The target is an inorganic diphosphatase from Chitinophagaceae.

Target sequence: MDVVIETPKLSRQKYAFDKATKLFRLKKVLAPGLVFPFDFGFIPGTKGEDGDPLDILVLSEYQGFPGCIMDVRIVGCLQATQTTGGKRSYRNDRYIGILEQSSEYDRIMSLEELPDTLIDSIKLFFTTYLQAEGKSIQWEENLNARLAMEKLNGET

Starting binder sequence: GEERIYKLFFEIAGKEPPIFFIAENEEEKYEVAELILRAYIEVFKKEMSEEDYESIRRLIDAIARARR

This is the structural model for those sequences.
Amino acid sequence: MDVVIETPKLSRQKYAFDKATKLFRLKKVLAPGLVFPFDFGFIPGTKGEDGDPLDILVLSEYQGFPGCIMDVRIVGCLQATQTTGGKRSYRNDRYIGILEQSSEYDRIMSLEELPDTLIDSIKLFFTTYLQAEGKSIQWEENLNARLAMEKLNGET
Amino acid sequence: GEERIYKLFFEIAGKEPPIFFIAENEEEKYEVAELILRAYIEVFKKEMSEEDYESIRRLIDAIARARR
């Protein structure tokens, strides 16, 4: 399926699609020493609680660029709620996908096939990244590939 | 120094520094190390022993003092 990359792997900067200009905007620079561990973007044609498309982290040995479209296989979802500045909390899940061209991850078909240490490191990244902005995130039960695809296909 | 900060991640994270930590200088290593250690407590607090928690707290305090 198509995924639009906003922030590339190893980026110290976060980019986001700006609907008004239809360009990618530099939104922020991460705390010194932090980089995105993988390409991060959205699944076009989806809608989360905040009205924006659903977020996805794309695992591969490669690096995209803002606006890059990647062919991605969904393998799971890291479910979470996020609180901004001690105020209202909202659903803020992170889908996990594999780049179809990846050789390193070509055999991974579902989230539980990835090392627990990798999943923990991804969760730690987002927790650290959000804490630096005065935000908190609460991780919930992970979804495997089948459940993630059912959730994505709008079974709600 | 630098090796000590990476050693702290190894001792606390169990293996190696996180894949998202790439510091280019000593100041960056100290700043982000404190953030990561605080996040580690938050993510793993339900599974964390009291001994591990106290060790992480001491490391956070030591890093904060070193940063002034």

All structures and binding outcomes below are predictions from a structure model, and none has been measured experimentally.

## Trial 1: Positions 24 and 44

With Glu24→Met and Phe44→Tyr, the binder is predicted to bind worse than the starting design, which remains the reference. Glu24, in a loop, forms a salt bridge with target Arg12 that methionine cannot make. Phe44, in the first helix, rests against target Asp120, and tyrosine adds a hydroxyl there. The variant cannot be placed reliably on the target, leaving the cause open.

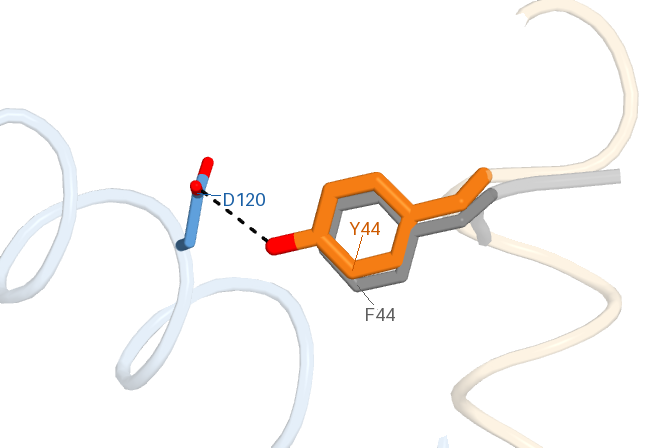
Phe44→Tyr beside target Asp120, with the old side chain gray, the new one orange and target residues blue. In every panel, a dashed line is a polar contact in that particular model; only those that persist from model to model count as bonds in the text.

## Trial 2: Positions 22 and 40

Ile22→Ala and Tyr40→Phe improve predicted binding, giving a new reference. In the second strand, Ala22 keeps isoleucine's backbone hydrogen bonds to target Arg12 and Gly33 and its contact with target Val35, so a large side chain seems unnecessary. Phe40 still meets target Leu124, a nonpolar partner that may suit a ring without a hydroxyl. Elsewhere, binder Arg4 gains a salt bridge with target Asp120, and binder Val43 reaches target Leu124.

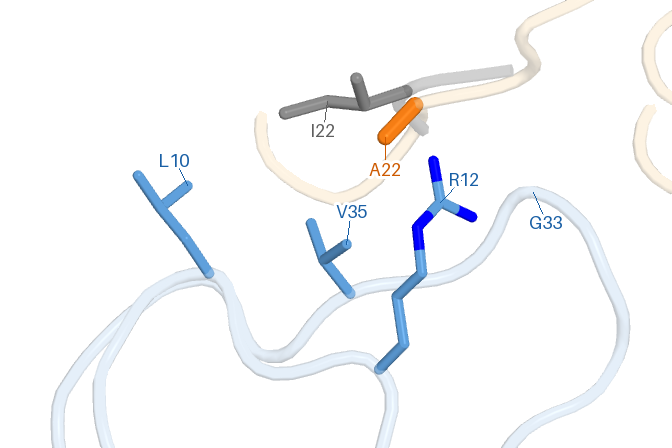
Ile22→Ala with target Leu10, Arg12, Gly33 and Val35.

## Trial 3: Positions 4, 22 and 42

Together, Arg4→Met, Ala22→Gly and Glu42→His are predicted to be very harmful. No dependable complex emerges. Methionine cannot maintain the salt bridge from the first strand to target Asp120, and glycine may loosen the strand that bonds to target Gly33. Glu42 only grazes the target in the reference.

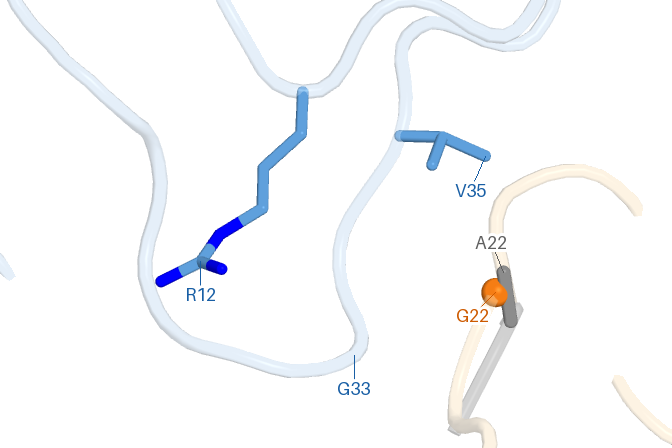
Ala22→Gly with target Arg12, Gly33 and Val35.

## Trial 4: Positions 4 and 23

The variant carrying Arg4→His and Ala23→Gln is predicted to bind much worse. Its placement is uncertain. Histidine, shorter than arginine and mostly neutral, is a poor salt-bridge partner for target Asp120. Glutamine may also crowd a strand position where alanine just brushes target Gly33.

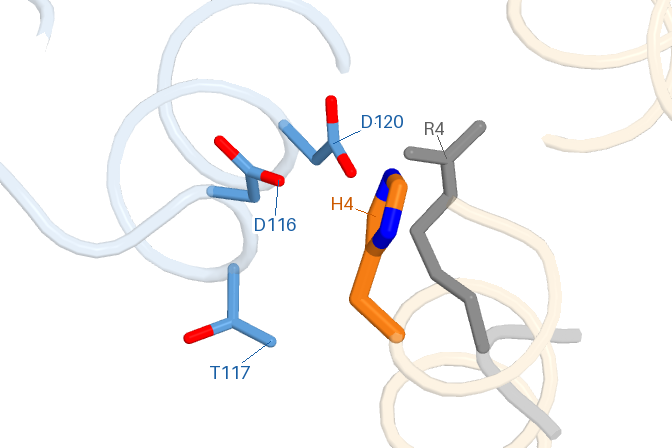
Arg4→His near target Asp116, Thr117 and Asp120.

## Trial 5: Positions 24, 38 and 42

After Glu24→Arg, Arg38→Lys and Glu42→Gln, predicted binding is improved, and all three enter the reference. Arg24 lies against target Arg12, replacing a salt bridge with neighboring positive charges. On the helix, Lys38 skims target Gln131 as arginine did, and Gln42 adds target Ile137 to its faint contacts. These contacts do not explain the gain, but the salt bridge at position 24 appears dispensable.

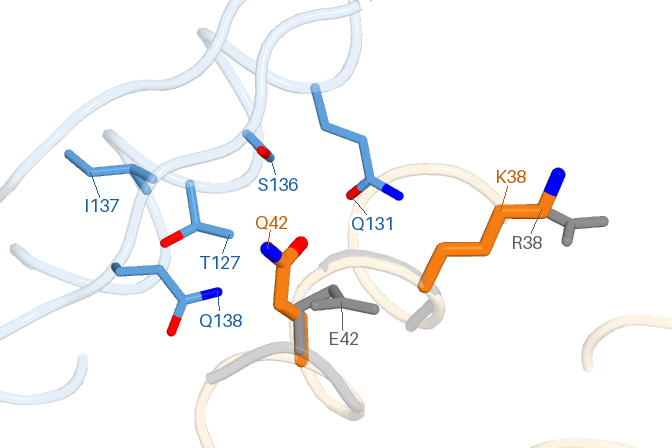
Glu42→Gln and Arg38→Lys near target Thr127, Gln131, Ile137 and Gln138.

## Trial 6: Positions 20, 35 and 40

Phe20→Leu, Leu35→Arg and Phe40→Val sharply reduce predicted binding. In the reference, Phe20 reaches from the second strand into a largely nonpolar patch of target Leu34, Pro37, Ser121, Leu124 and Phe125. Leucine may fill it less well, just as valine offers target Leu124 less surface than Phe40. Arg35 also brings charge to the edge of the interface. With no trustworthy pose, these possibilities cannot be separated.

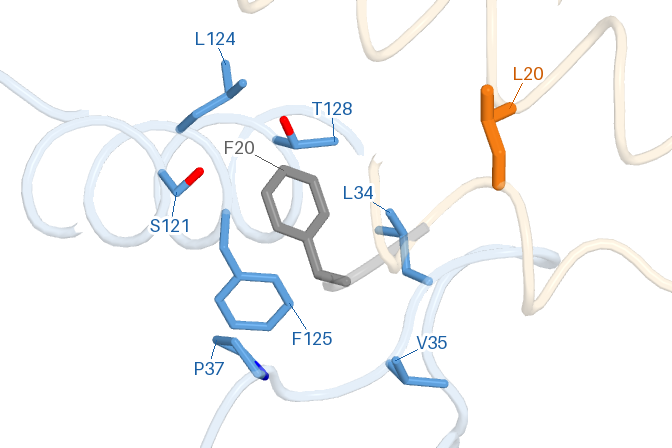
Phe20→Leu, overlaid on the earlier pose, with target Leu34, Pro37, Leu124 and Phe125.

## Trial 7: Positions 19, 20 and 31

The combination of Ile19→Leu, Phe20→Tyr and Glu31→Gln is predicted to bind far worse. Leu19 still touches target Pro37 and Phe38, and Tyr20 keeps all of phenylalanine's partners, although its hydroxyl may be costly in such nonpolar surroundings. Gln31, on the helix, loses contact with target Pro32. Target Arg12 also loses its hydrogen bond to binder Ala22 and its packing with binder Arg24.

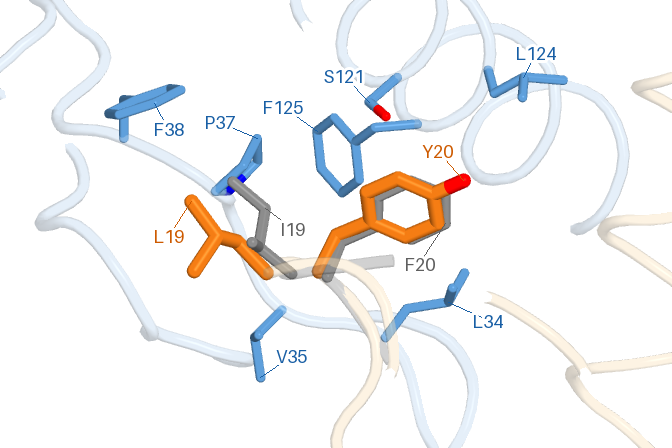
Phe20→Tyr and Ile19→Leu with target Leu34, Pro37, Phe38, Leu124 and Phe125.

## Trial 8: Positions 20, 24 and 32

Predicted binding is greatly reduced by Phe20→Ile, Arg24→Gln and Val32→Thr. The model finds no convincing arrangement. Isoleucine removes the ring from the nonpolar patch, and glutamine shortens the side chain beside target Arg12. Threonine, though shaped like valine, puts a hydroxyl where the helix meets target Gly33 and Leu34. Any of these could contribute.

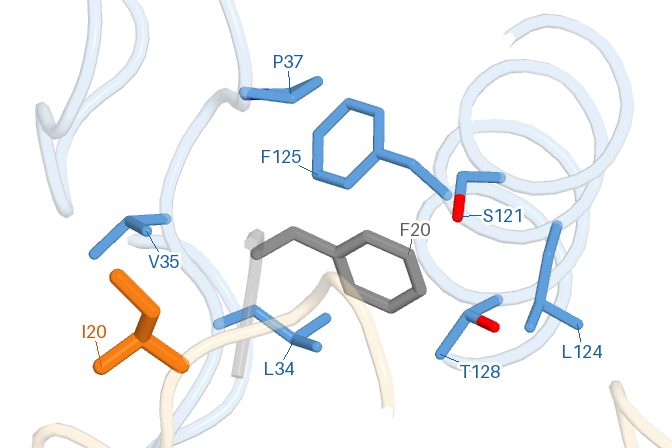
Phe20→Ile, overlaid on the earlier pose, with target Leu34, Pro37, Leu124 and Phe125.

## Trial 9: Positions 36, 39 and 42

The helix mutations Ile36→Leu, Ala39→Met and Gln42→Arg are predicted to be strongly harmful. In the reference, Ile36 meets target Leu124, while Ala39 sits against target Thr127 and Thr128, close enough for its backbone to bond to target Gln131. Methionine may be too large for that approach. However, the variant's pose is unresolved, and the reshaped residue 36 or newly charged residue 42 could also matter.

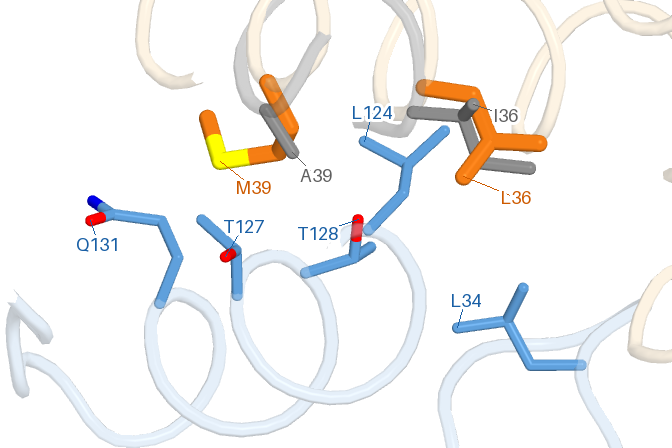
Ala39→Met and Ile36→Leu with target Leu124, Thr127, Thr128 and Gln131.

## Trial 10: Positions 22, 28 and 40

With Ala22→Thr, Glu28→Pro and Phe40→Leu, the design is predicted to bind much worse. It has no reliable docking position. Proline may disturb the start of the helix, where Glu28 contacts target Pro32, and leucine takes away the ring beside target Leu124. Threonine adds polarity near target Val35; its branching is a less likely problem, since isoleucine docked from this position.

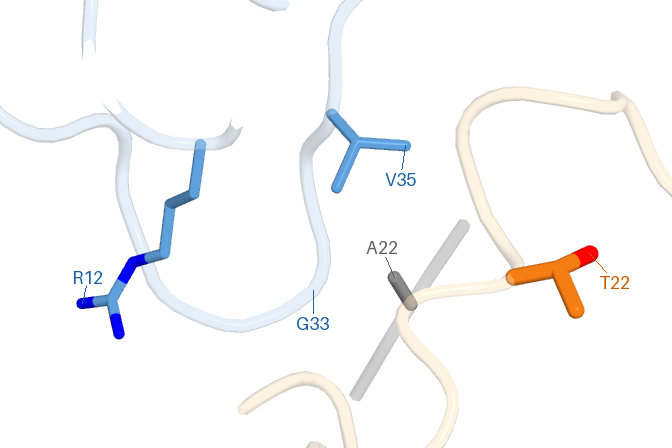
Ala22→Thr with target Arg12, Gly33 and Val35.

## Trial 11: Positions 20, 39 and 43

Phe20→Tyr, Ala39→Gly and Val43→Met reduce predicted binding. This time Tyr20 loses the nonpolar patch and the backbone bond to target Val35, which it now only grazes. Gly39 keeps its bond to target Gln131 but gives up packing against target Thr127 and Thr128. Met43 trades target Thr127 for Asp120, Lys123 and Leu124, apparently too little to offset the losses.

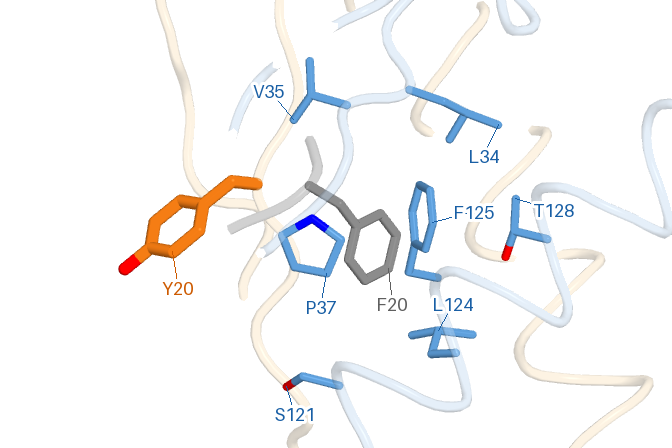
Phe20→Tyr with target Leu34, Val35, Pro37, Leu124 and Phe125.

## Trial 12: Positions 23, 36 and 39

Ala23→Asn, Ile36→Val and Ala39→Gly are jointly predicted to be very harmful, and the reference from trial 5 stands. Valine and glycine both trim the helix face directed at target Leu124, Thr127 and Thr128, while asparagine adds polar bulk near target Gly33. Poorer packing is plausible, but the complex is too uncertain to show it.

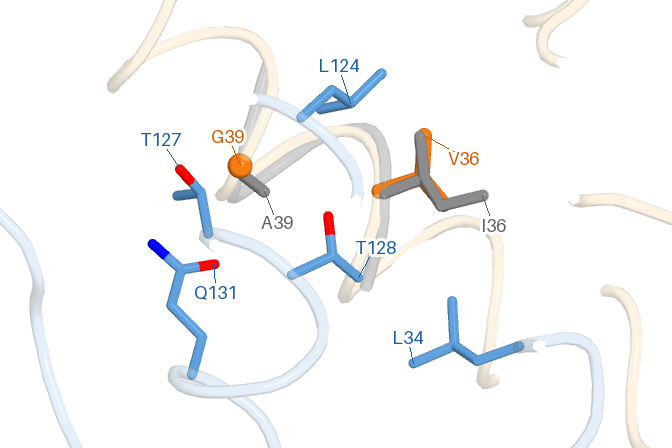
Ala39→Gly and Ile36→Val with target Leu124, Thr127, Thr128 and Gln131.

## Trial 13: Positions 18, 21 and 43

The variant with Pro18→Phe, Phe21→Ile and Val43→Gln is predicted to bind better and becomes the reference. Where proline made no lasting contact, Phe18 lies against target Thr117, Leu118 and Ser121, with a backbone hydrogen bond to the serine. Ile21 approaches target Gly33 more closely. Gln43, longer and more polar than valine, hydrogen-bonds to target Thr127 and the backbone of target Asp120 and Leu124, while touching target Lys123 and Leu124.

The binder also shifts. Its Pro17 reaches target Asp120 and Leu124, its Ile19 moves from target Pro37 and Phe38 to Phe125, and its Phe20 leaves target Leu34, now lying by target Leu10 and Pro37. The gain may reflect this whole rearrangement.

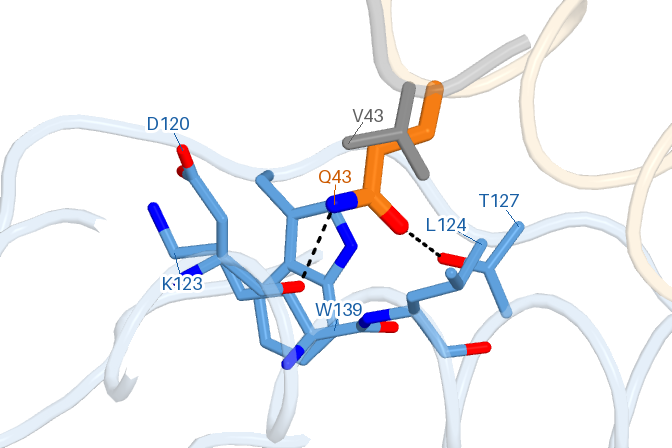
Val43→Gln with target Asp120, Lys123, Leu124 and Thr127.

## Trial 14: Positions 3 and 38

Predicted binding falls steeply with Glu3→Lys and Lys38→Pro. Reversing the charge at loop position 3 ends a salt bridge with target Arg12. Pro38 still skims target Gln131, but a proline within the helix may distort it. The binder slips toward its earlier pose: Ile19 and Phe20 recover old contacts, while Pro17 loses target Asp120 and Leu124, and Phe18 loses target Leu118.

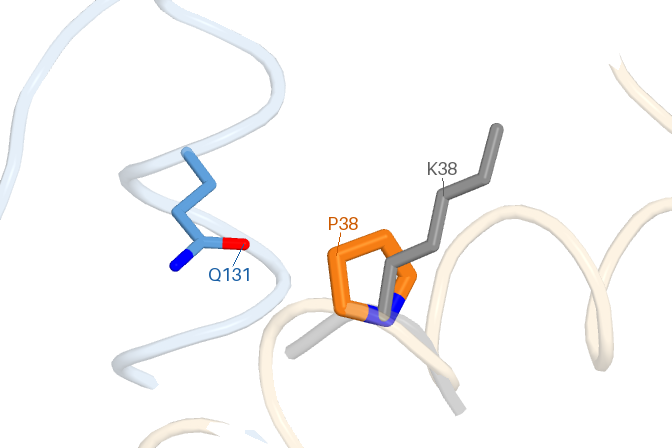
Lys38→Pro beside target Gln131.

## Trial 15: Positions 19, 20 and 39

Ile19→Met, Phe20→Tyr and Ala39→Gly are predicted to be helpful together and are carried forward. Flexible, nonpolar Met19 contacts target Leu124 as well as Phe125. Tyr20 keeps target Leu10 and Pro37, and Gly39 again retains its bond to target Gln131 while shedding the threonine contacts. Binder Pro17 gains target Ser121 and binder Gln43 settles against target Thr127, though binder Ile21 eases away from target Gly33.

Tyr20 and Gly39 both appeared in variants predicted to bind worse. The shifted pose may give the hydroxyl more room, or Met19 may compensate for both.

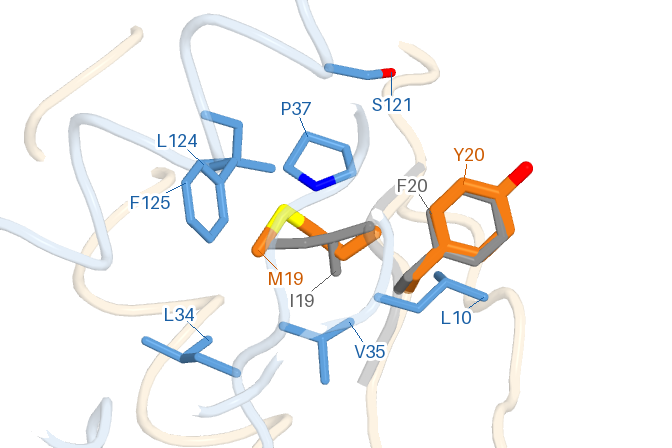
Phe20→Tyr and Ile19→Met with target Leu10, Pro37, Leu124 and Phe125.

## Trial 16: Positions 3, 16 and 35

With Glu3→Tyr, Glu16→Asn and Leu35→Val, predicted binding is reduced. Tyr3 touches and hydrogen-bonds to target Arg12 but cannot form a salt bridge. Loop residue Asn16 hardly reaches target Thr117, which glutamate contacted. Leu35 spanned target Leu34, Thr128 and Ala132, whereas the shorter valine only brushes the last two. Each mutation plausibly weakens a contact.

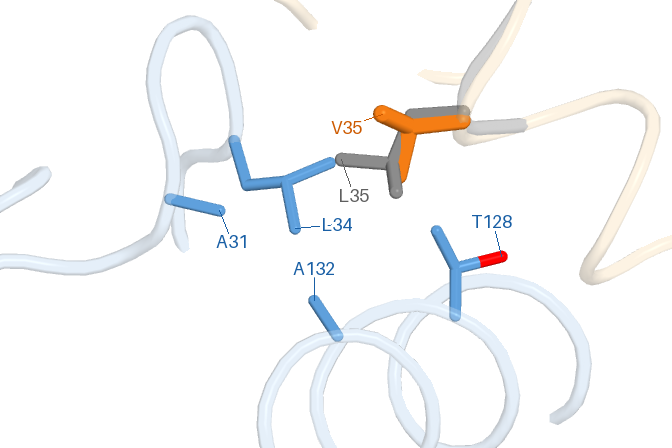
Leu35→Val with target Ala31, Leu34, Thr128 and Ala132.

## Trial 17: Positions 16, 21 and 42

Glu16→Arg, Ile21→Leu and Gln42→Tyr are predicted to be highly harmful. Arg16 retains only slight contact with target Thr117, and Leu21, like isoleucine, skims target Gly33 and Val35. Tyr42 reaches beyond target Thr127 to Gln131 and Ile137, hydrogen-bonding to the latter's backbone, but binder Ile36 loses target Leu124. The larger ring may displace the helix, although the contacts do not fully account for so large a drop.

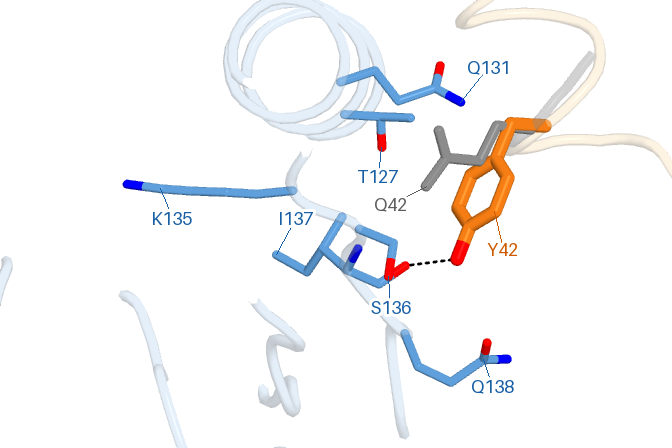
Gln42→Tyr with target Thr127, Gln131, Ile137 and Gln138.

## The final design

The best design is the reference from trial 15, which also carries the mutations of trials 2, 5 and 13. It is predicted to bind far better than the starting design, with a confidently modelled interface.

Final binder sequence: GEERIYKLFFEIAGKEPFMYIAARNEEEKYEVAELILKGFIQQFKKEMSEEDYESIRRLIDAIARARR

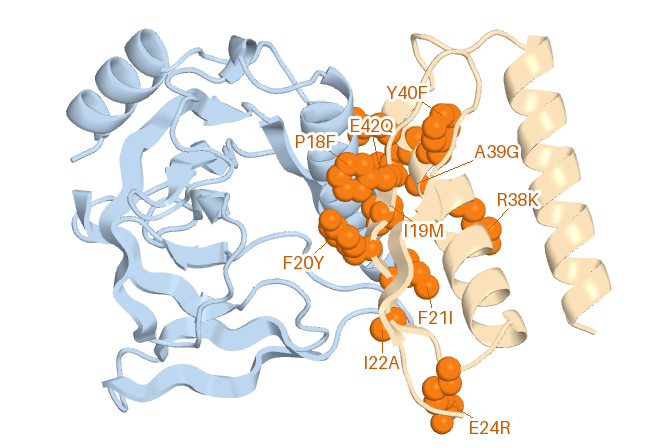
The final complex, with the target pale blue, the binder pale orange and side chains that differ from the start as orange spheres.

## What this target wants from a binder

The predictions favor nonpolar coverage of the target helix around Leu118, Ser121, Leu124 and Phe125, supplied by binder Pro17, Phe18, Met19, Ile36 and Phe40. Binder Val32 and Leu35 cover target Leu34, and an aromatic ring at binder position 20 meets target Leu10 and Pro37. Small residues suit binder positions 22 and 39, whose backbones bond to target Gly33 and Gln131. The favored polar contacts are binder Glu3 with target Arg12, binder Glu16 with target Thr117, and binder Gln43 with target Thr127, flanked by binder Gln42 and Phe44.

The predictions disfavor variants that lose the ring at binder position 20 or 40, shorten 35 or 36, enlarge 23 or 39, lose the negative charge at 3, replace Arg4, or put proline in the first helix. Because every trial combines mutations, these preferences are inferences, and Tyr20 and Gly39 show that a residue's apparent value can depend on the pose and on its neighbors.